A single aspartate, on a helix of the immunity repressor, had five residues of the starting antibody Fv gathered around it. The repressor was our target: VH covered that aspartate and the helical surface nearby, while VL met a neighbouring stretch rich in basic residues. Every structure and outcome here was computed, and nothing was measured at the bench.

The target sequence: MATNDQDVALLQQVIAAELRAARARTGRTQEEVADLTGYHRSTVNRLLGGTRKVDVLQLIDLAKALDTTPGEILDAAQREYERKKDTGPDPK

The starting Fv: VH: QVQLVQSGAEVKKPGASVKVSCKASGYTITSHVINWMRQAPGQGLEWMGWIVPLLRRTTYADKFQGRVTFTLDTSISTAYMELSRLRSDDTAVYYCARDFKGSGALDYWGQGTLVTVSS VL: DVVMTQSPLSLPVTLGQPASISCRSSQSLLHSDGETYLHWYLQKPGQSPQLLIYLVSNRYSGVPDRFSGSGSGTDFTLKISRVEAEDVGVYYCMQFVELPATFGQGTKLEIK

Co-folded model of the target and the binder:
Amino acid sequence: MATNDQDVALLQQVIAAELRAARARTGRTQEEVADLTGYHRSTVNRLLGGTRKVDVLQLIDLAKALDTTPGEILDAAQREYERKKDTGPDPK
Amino acid sequence: QVQLVQSGAEVKKPGASVKVSCKASGYTITSHVINWMRQAPGQGLEWMGWIVPLLRRTTYADKFQGRVTFTLDTSISTAYMELSRLRSDDTAVYYCARDFKGSGALDYWGQGTLVTVSS
Amino acid sequence: DVVMTQSPLSLPVTLGQPASISCRSSQSLLHSDGETYLHWYLQKPGQSPQLLIYLVSNRYSGVPDRFSGSGSGTDFTLKISRVEAEDVGVYYCMQFVELPATFGQGTKLEIK
């Protein structure tokens, strides 16, 4: 549905941002995350960049490689998603 | 210094199993994928599969599915490859190797383990 | 499975002369992520393979600059600008764009 496309895109970007934040906290490079998971380094780049949707299995794998849990990523992402939906685009 | 050290040569009869070890040192074994290859005498290299140690996830080439098992003991930094129902055409040098920078390139290889299957 | 075909399979070379090894794949090695997953190895007599070139053209650490890799899509080349005695062995190309990973048949380089 058309309205779901905007919500899905926002949630995809927020999840990617939370994964990037988790990576930054570990100090690991994207290449190190690729080594840990067996993913190609460019796949890691796209998932963390938000240019490819993160599926549930990828979320599980990435969270493990980033010393966190899927639950922690999703909880943080949901809070930020709700904040952004309530605020909307730059209001002023 | 990164190093992969494999167990010694083995001689087996058809129908038996072999378990080859690959001990990692100089890095944390869970930080890289471990690939397994073999090379029959005078022949080329053949990929058998891999294990992602952090995830305990294995993938086997179809040719070996059902006969090969990869396992891991992180407490001694060691990966294992077990091949069952051995045949004479399983005679080969078996290698473990580490993935480099998420590229699938293999930068460190074990020294190889010769497995000879003869009646 | 992706089939990797090398040519020549046997390569006698005069010391100090250039050498060139071709590797062709049955399908493109360009991954949807934008990278090309083609690697080259040398197996010296009695040794394990050693990484020379990764991702088509990147020399691995410690590999002499007389080695270079090139190509795209399905057609790849390893070049040695001046062959030295230590370059003797079997050269393999390898794809890791998809599983199972597959190798070429090998090219045996010898000094004639």

Numbering runs sequentially along each chain rather than by an antibody scheme. Binder residues carry VH or VL, and all others belong to the target.

## Variant 1: VL E35Q

VL E35Q came out behind the starting design in the prediction. In CDR-L1, the glutamate had formed a salt bridge with R41 and rested against S42. Glutamine only grazed S42, and a backbone hydrogen bond between VH V33 and our aspartate, target D35, also disappeared. With size nearly unchanged, the missing charge was the likely cause.

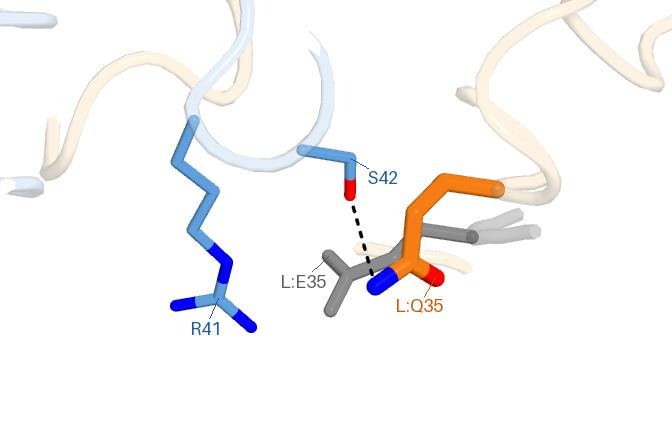
VL E35Q beside target R41 and S42, with the old side chain gray, the new one orange and target residues blue. In every panel, a dashed line is a polar contact in that particular model; a bond that most other predictions lack is treated as absent in the text.

## Variant 2: VH V33P

The prediction put VH V33P about level with the start, so it was not kept. Proline has no amide hydrogen to donate, and this CDR-H1 position exchanged its backbone hydrogen bond to target D35 for packing against it, perhaps an even trade.

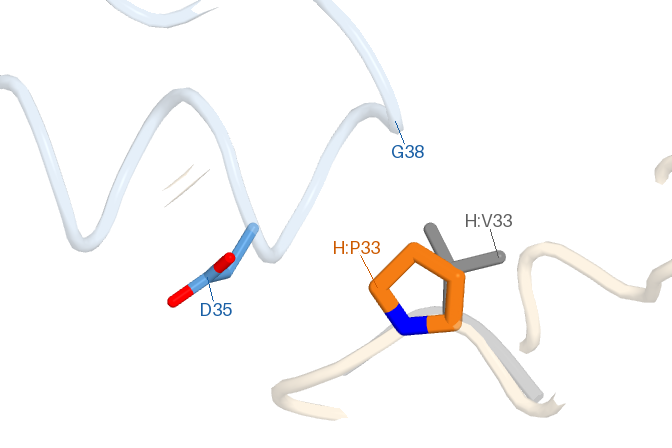
VH V33P with target D35 and G38.

## Variant 3: VH K101V

VH K101V fell behind in the prediction. Like lysine, valine at this CDR-H3 position lay against E31 and hydrogen-bonded to target D35 through its backbone. VL E35 even gained a bond to S42, so the contacts did not explain the setback. Possibly the positive charge had suited those two acidic neighbours.

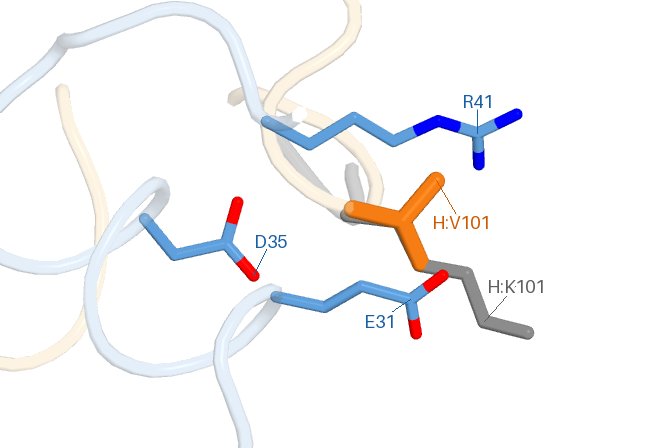
VH K101V with target E31, D35 and R41.

## Variant 4: VL S32K

With VL S32K, the design came out ahead in the prediction and became the current lead. Serine had skimmed R46 and R52, and lysine skimmed only R52. The gains appeared elsewhere: VL Y37 hydrogen-bonded to the S42 backbone, and VL L55 met R41. Lysine is an unlikely partner for arginine, so the benefit may have come from CDR-L1 settling differently.

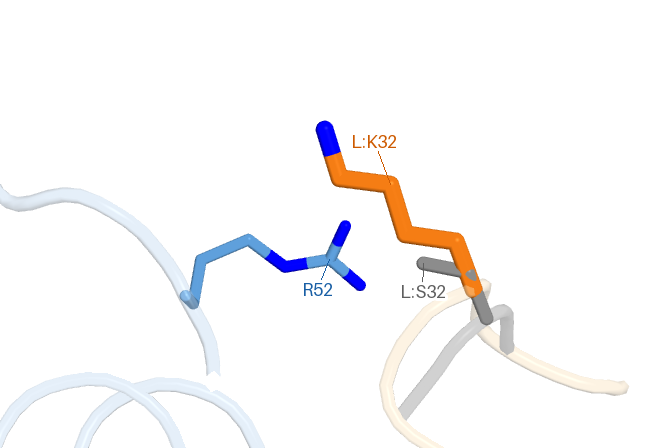
VL S32K near target R52.

## Variant 5: VL E35R

VL E35R landed far behind the current lead in the prediction. Glutamate had paired with R41, whereas the arginine variant could not be placed reliably on the target. Repulsion between two positive charges was a plausible reason, consistent with the cost of neutral glutamine here.

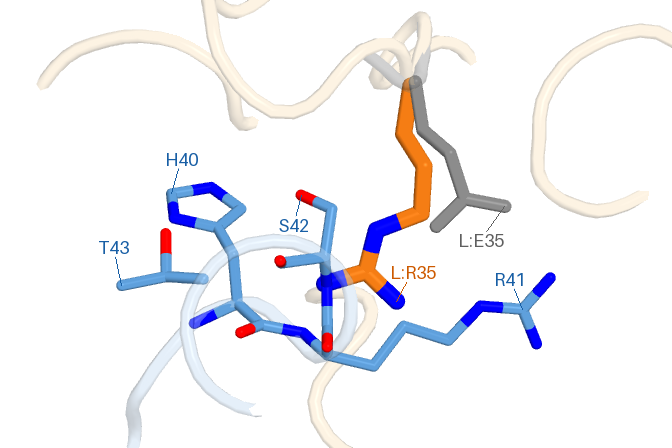
VL E35R laid onto the earlier design's pose, with target H40, R41, S42 and T43.

## Variant 6: VH F100P

The prediction left VH F100P far behind. Phenylalanine had made only glancing contact with target D35, yet proline yielded no dependable binding geometry. So small a contact could hardly account for that; proline may have distorted CDR-H3, whose next two residues bound through their backbone.

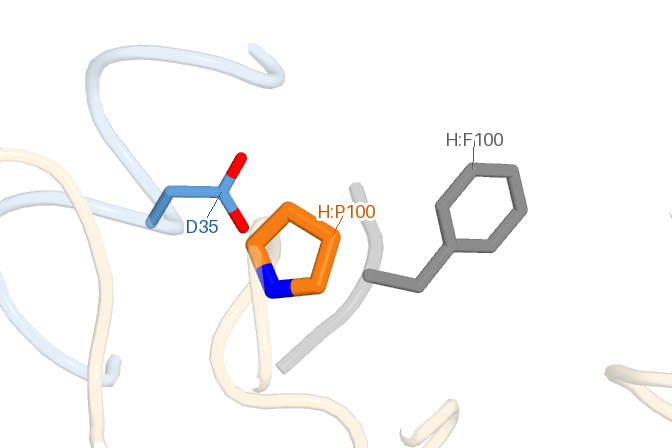
VH F100P superimposed on the earlier design's pose, near target D35.

## Variant 7: VH L54I

VH L54I came out far behind in the prediction. This CDR-H2 leucine had nestled among L36, K64 and A65, and with isoleucine the complex became uncertain. The two are isomers, but isoleucine branches closer to the backbone, suggesting that shape mattered here as well as hydrophobicity.

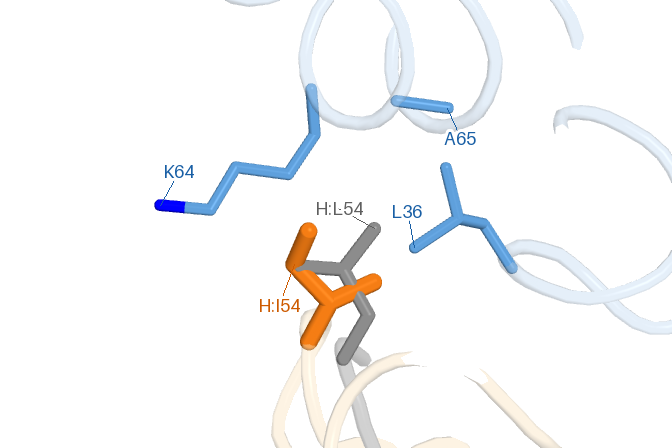
VH L54I with target L36, K64 and A65.

## Variant 8: VL D33S

VL D33S ended up behind the current lead in the prediction. The aspartate had touched S42, hydrogen-bonded to T43, made a backbone hydrogen bond with R46 and formed a salt bridge with R52. Serine engaged only S42, and several neighbouring contacts were lost. New hydrogen bonds to S42, from the serine and VL H31, apparently could not replace that network.

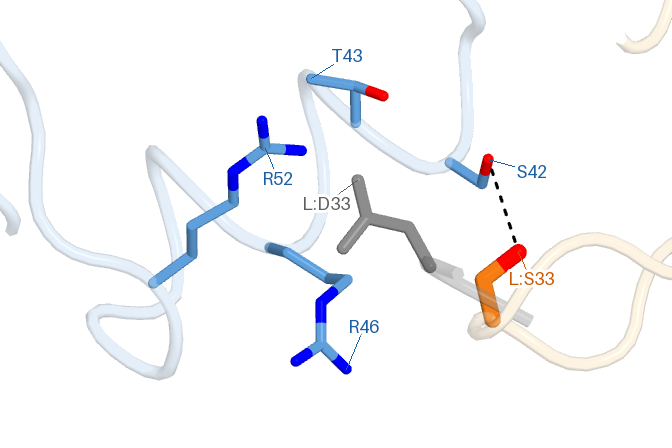
VL D33S among target S42, T43, R46 and R52.

## Variant 9: VH R57E

VH R57E put the design far behind in the prediction. The CDR-H2 arginine had formed a salt bridge with D61, and no trustworthy arrangement emerged with glutamate. Setting one acid opposite another probably turned attraction into repulsion.

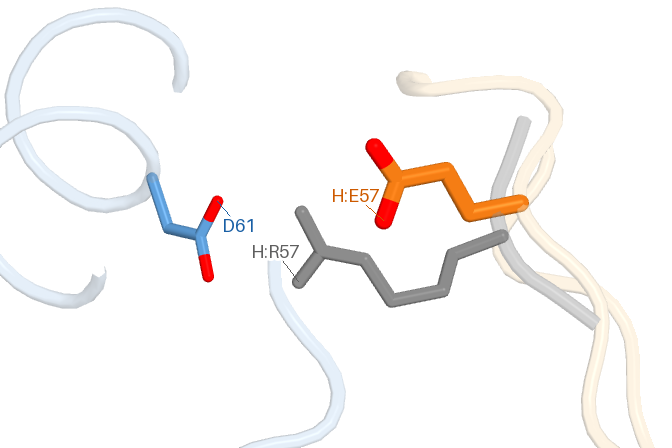
VH R57E overlaid on the earlier design's pose, beside target D61.

## Variant 10: VL Y37N

VL Y37N roughly tied with the current lead in the prediction and was not carried forward. Tyrosine had leaned on H40 and hydrogen-bonded to both the backbone and side chain of S42. Asparagine bonded to H40 instead, while VL L55 lost touch with R41. The new polar contact may have offset those losses.

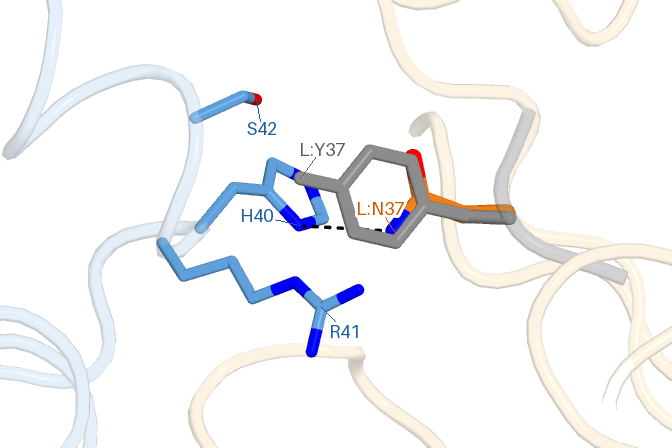
VL Y37N with target H40, R41 and S42.

## Variant 11: VH T30P

In the prediction, VH T30P dropped far behind. Both residues merely brushed L36, but across the interface VL D33 lost its R52 salt bridge and R46 packing, and VL E35 stopped packing against R41. Proline may have reshaped CDR-H1 enough to shift how the whole Fv sat.

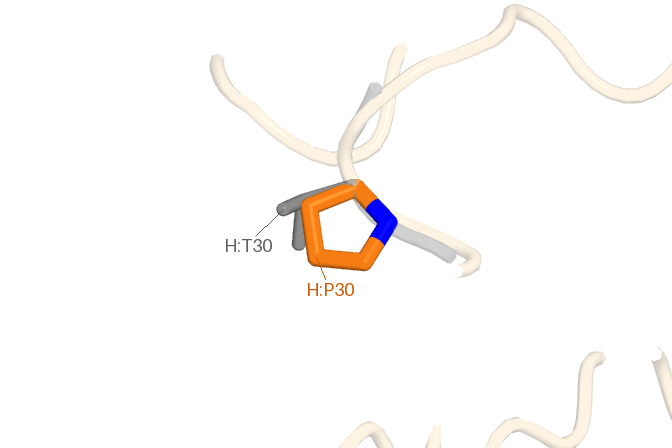
VH T30P, with no target residue close enough to draw.

## Variant 12: VH H32Q

VH H32Q finished far behind in the prediction. Histidine in CDR-H1 had both pressed against target D35 and hydrogen-bonded to it, and glutamine kept only the packing. Glutamine can also donate hydrogen bonds, so the ring probably mattered for holding a donor in the proper position.

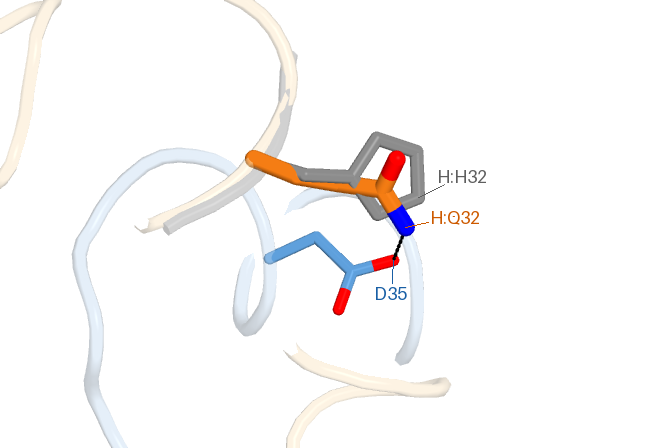
VH H32Q beside target D35.

## Variant 13: VL E35D

VL E35D moved ahead in the prediction and joined VL S32K in the current lead. Aspartate preserved the R41 salt bridge and the S42 contact, though it no longer packed against R41, and the backbone of VL G34 gained a hydrogen bond to S42. Alongside glutamine and arginine, this suggested a preference for negative charge, with the shorter acid perhaps drawing the loop closer.

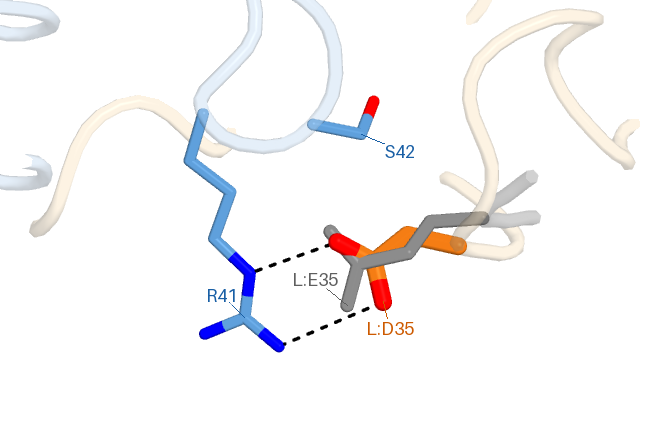
VL E35D with target R41 and S42.

## Variant 14: VH K101H

The prediction placed VH K101H far behind the current lead. Histidine retained the contacts with target E31 and D35, but VL G34 and VL Y37 each lost a hydrogen bond to S42. As with valine, the local contacts offered no explanation, although both replacements gave up lysine's flexibility and dependable positive charge.

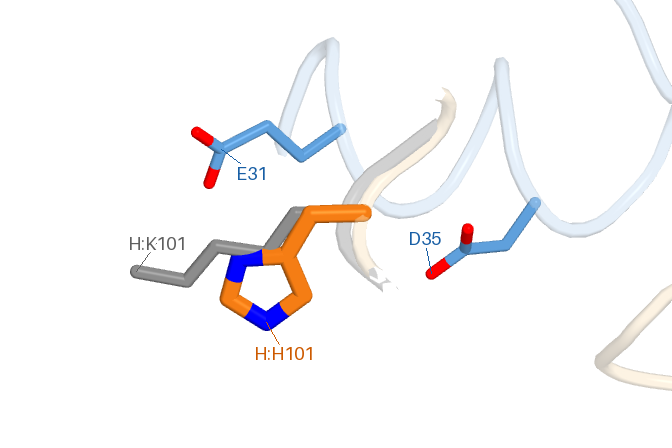
VH K101H with target E31 and D35.

## Variant 15: VH S31G

VH S31G came out about even in the prediction, and serine stayed. Either residue made only marginal contact with target D35 and L36, so the hydroxyl seemed to contribute little.

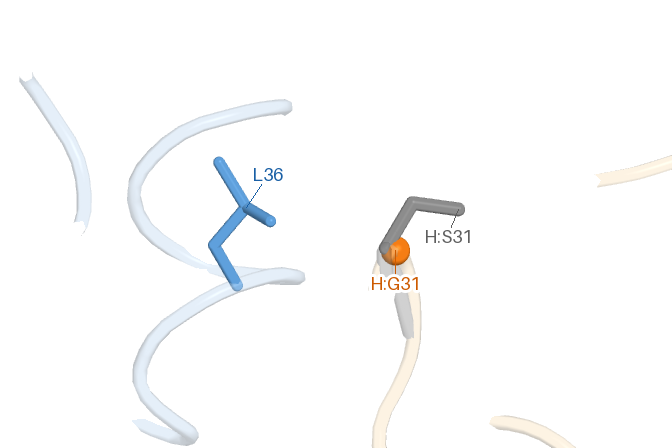
VH S31G near target L36.

## Variant 16: VH F100K

VH F100K trailed far behind in the prediction. Lysine, like phenylalanine, hardly reached target D35, but VH V33 lost its backbone bond to that residue, VH D99 no longer sat close to it, and VH W50 came away from G38. Together with the proline result, this suggested that the aromatic ring supported the surrounding loops.

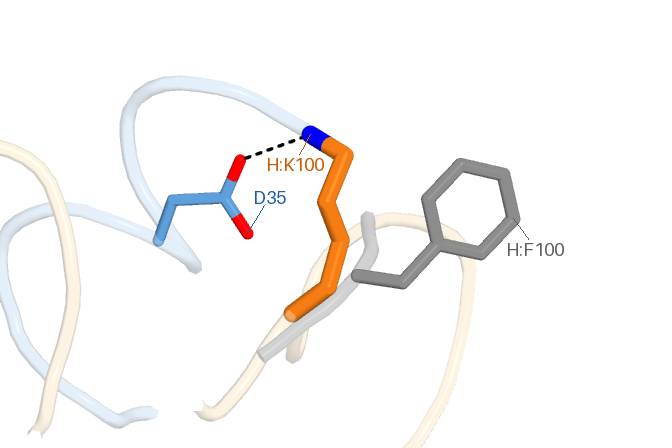
VH F100K near target D35.

## Variant 17: VH D99G

VH D99G came out ahead in the prediction and was kept. The CDR-H3 aspartate had held a negative charge close to target D35, whereas glycine only just touched it. Relief of that repulsion probably outweighed the loss of the VH V33 backbone bond, though added flexibility may also have helped.

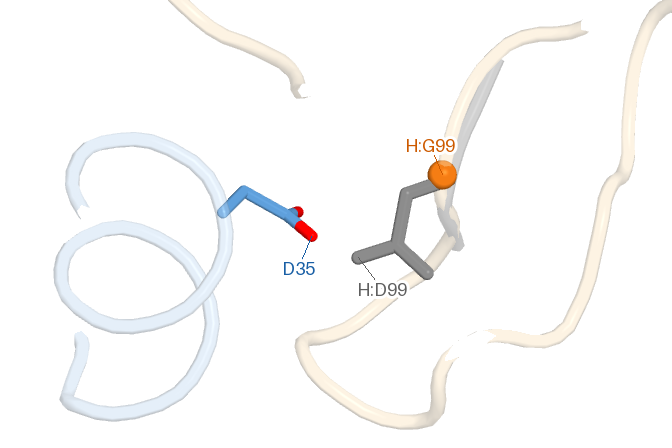
VH D99G beside target D35.

## What the predictions favored

The best design combined VL S32K, VL E35D and VH D99G. It came out far ahead of the start in the prediction, with a confidently modelled interface.

Its sequence: VH: QVQLVQSGAEVKKPGASVKVSCKASGYTITSHVINWMRQAPGQGLEWMGWIVPLLRRTTYADKFQGRVTFTLDTSISTAYMELSRLRSDDTAVYYCARGFKGSGALDYWGQGTLVTVSS VL: DVVMTQSPLSLPVTLGQPASISCRSSQSLLHKDGDTYLHWYLQKPGQSPQLLIYLVSNRYSGVPDRFSGSGSGTDFTLKISRVEAEDVGVYYCMQFVELPATFGQGTKLEIK

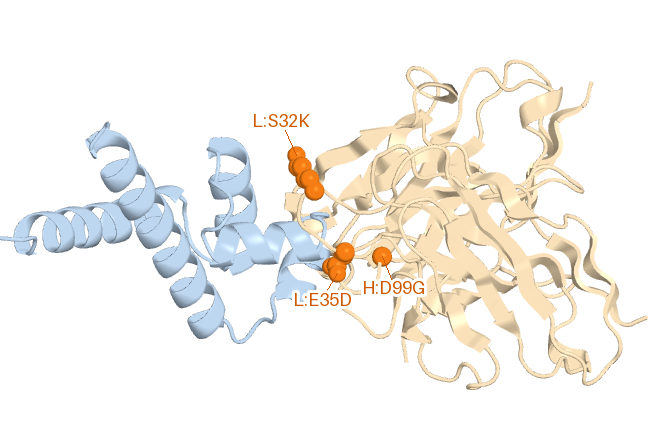
The whole final complex, with the target pale blue, the binder pale orange and side chains that differ from the start as orange spheres.

Around target D35, the predictions favored histidine at VH 32, lysine at VH 101 near E31, and glycine in place of an acid at VH 99. In CDR-H2, they favored leucine at VH 54 against L36, K64 and A65, and a positive charge at VH 57 opposite D61. On the basic stretch they favored acids: aspartate at VL 33 for T43 and R52, and aspartate over glutamate at VL 35 for R41. Lysine at VL 32 helped, probably indirectly, despite lying against the like-charged R52 in the final model.

VH 31, VH 33 and VL 37 each tolerated the one replacement tried. The predictions argued against neutralizing or reversing the salt bridges, putting proline at VH 30, or giving up the ring of VH F100. Those last two positions scarcely touched the target, so a residue with little contact was not necessarily free to change.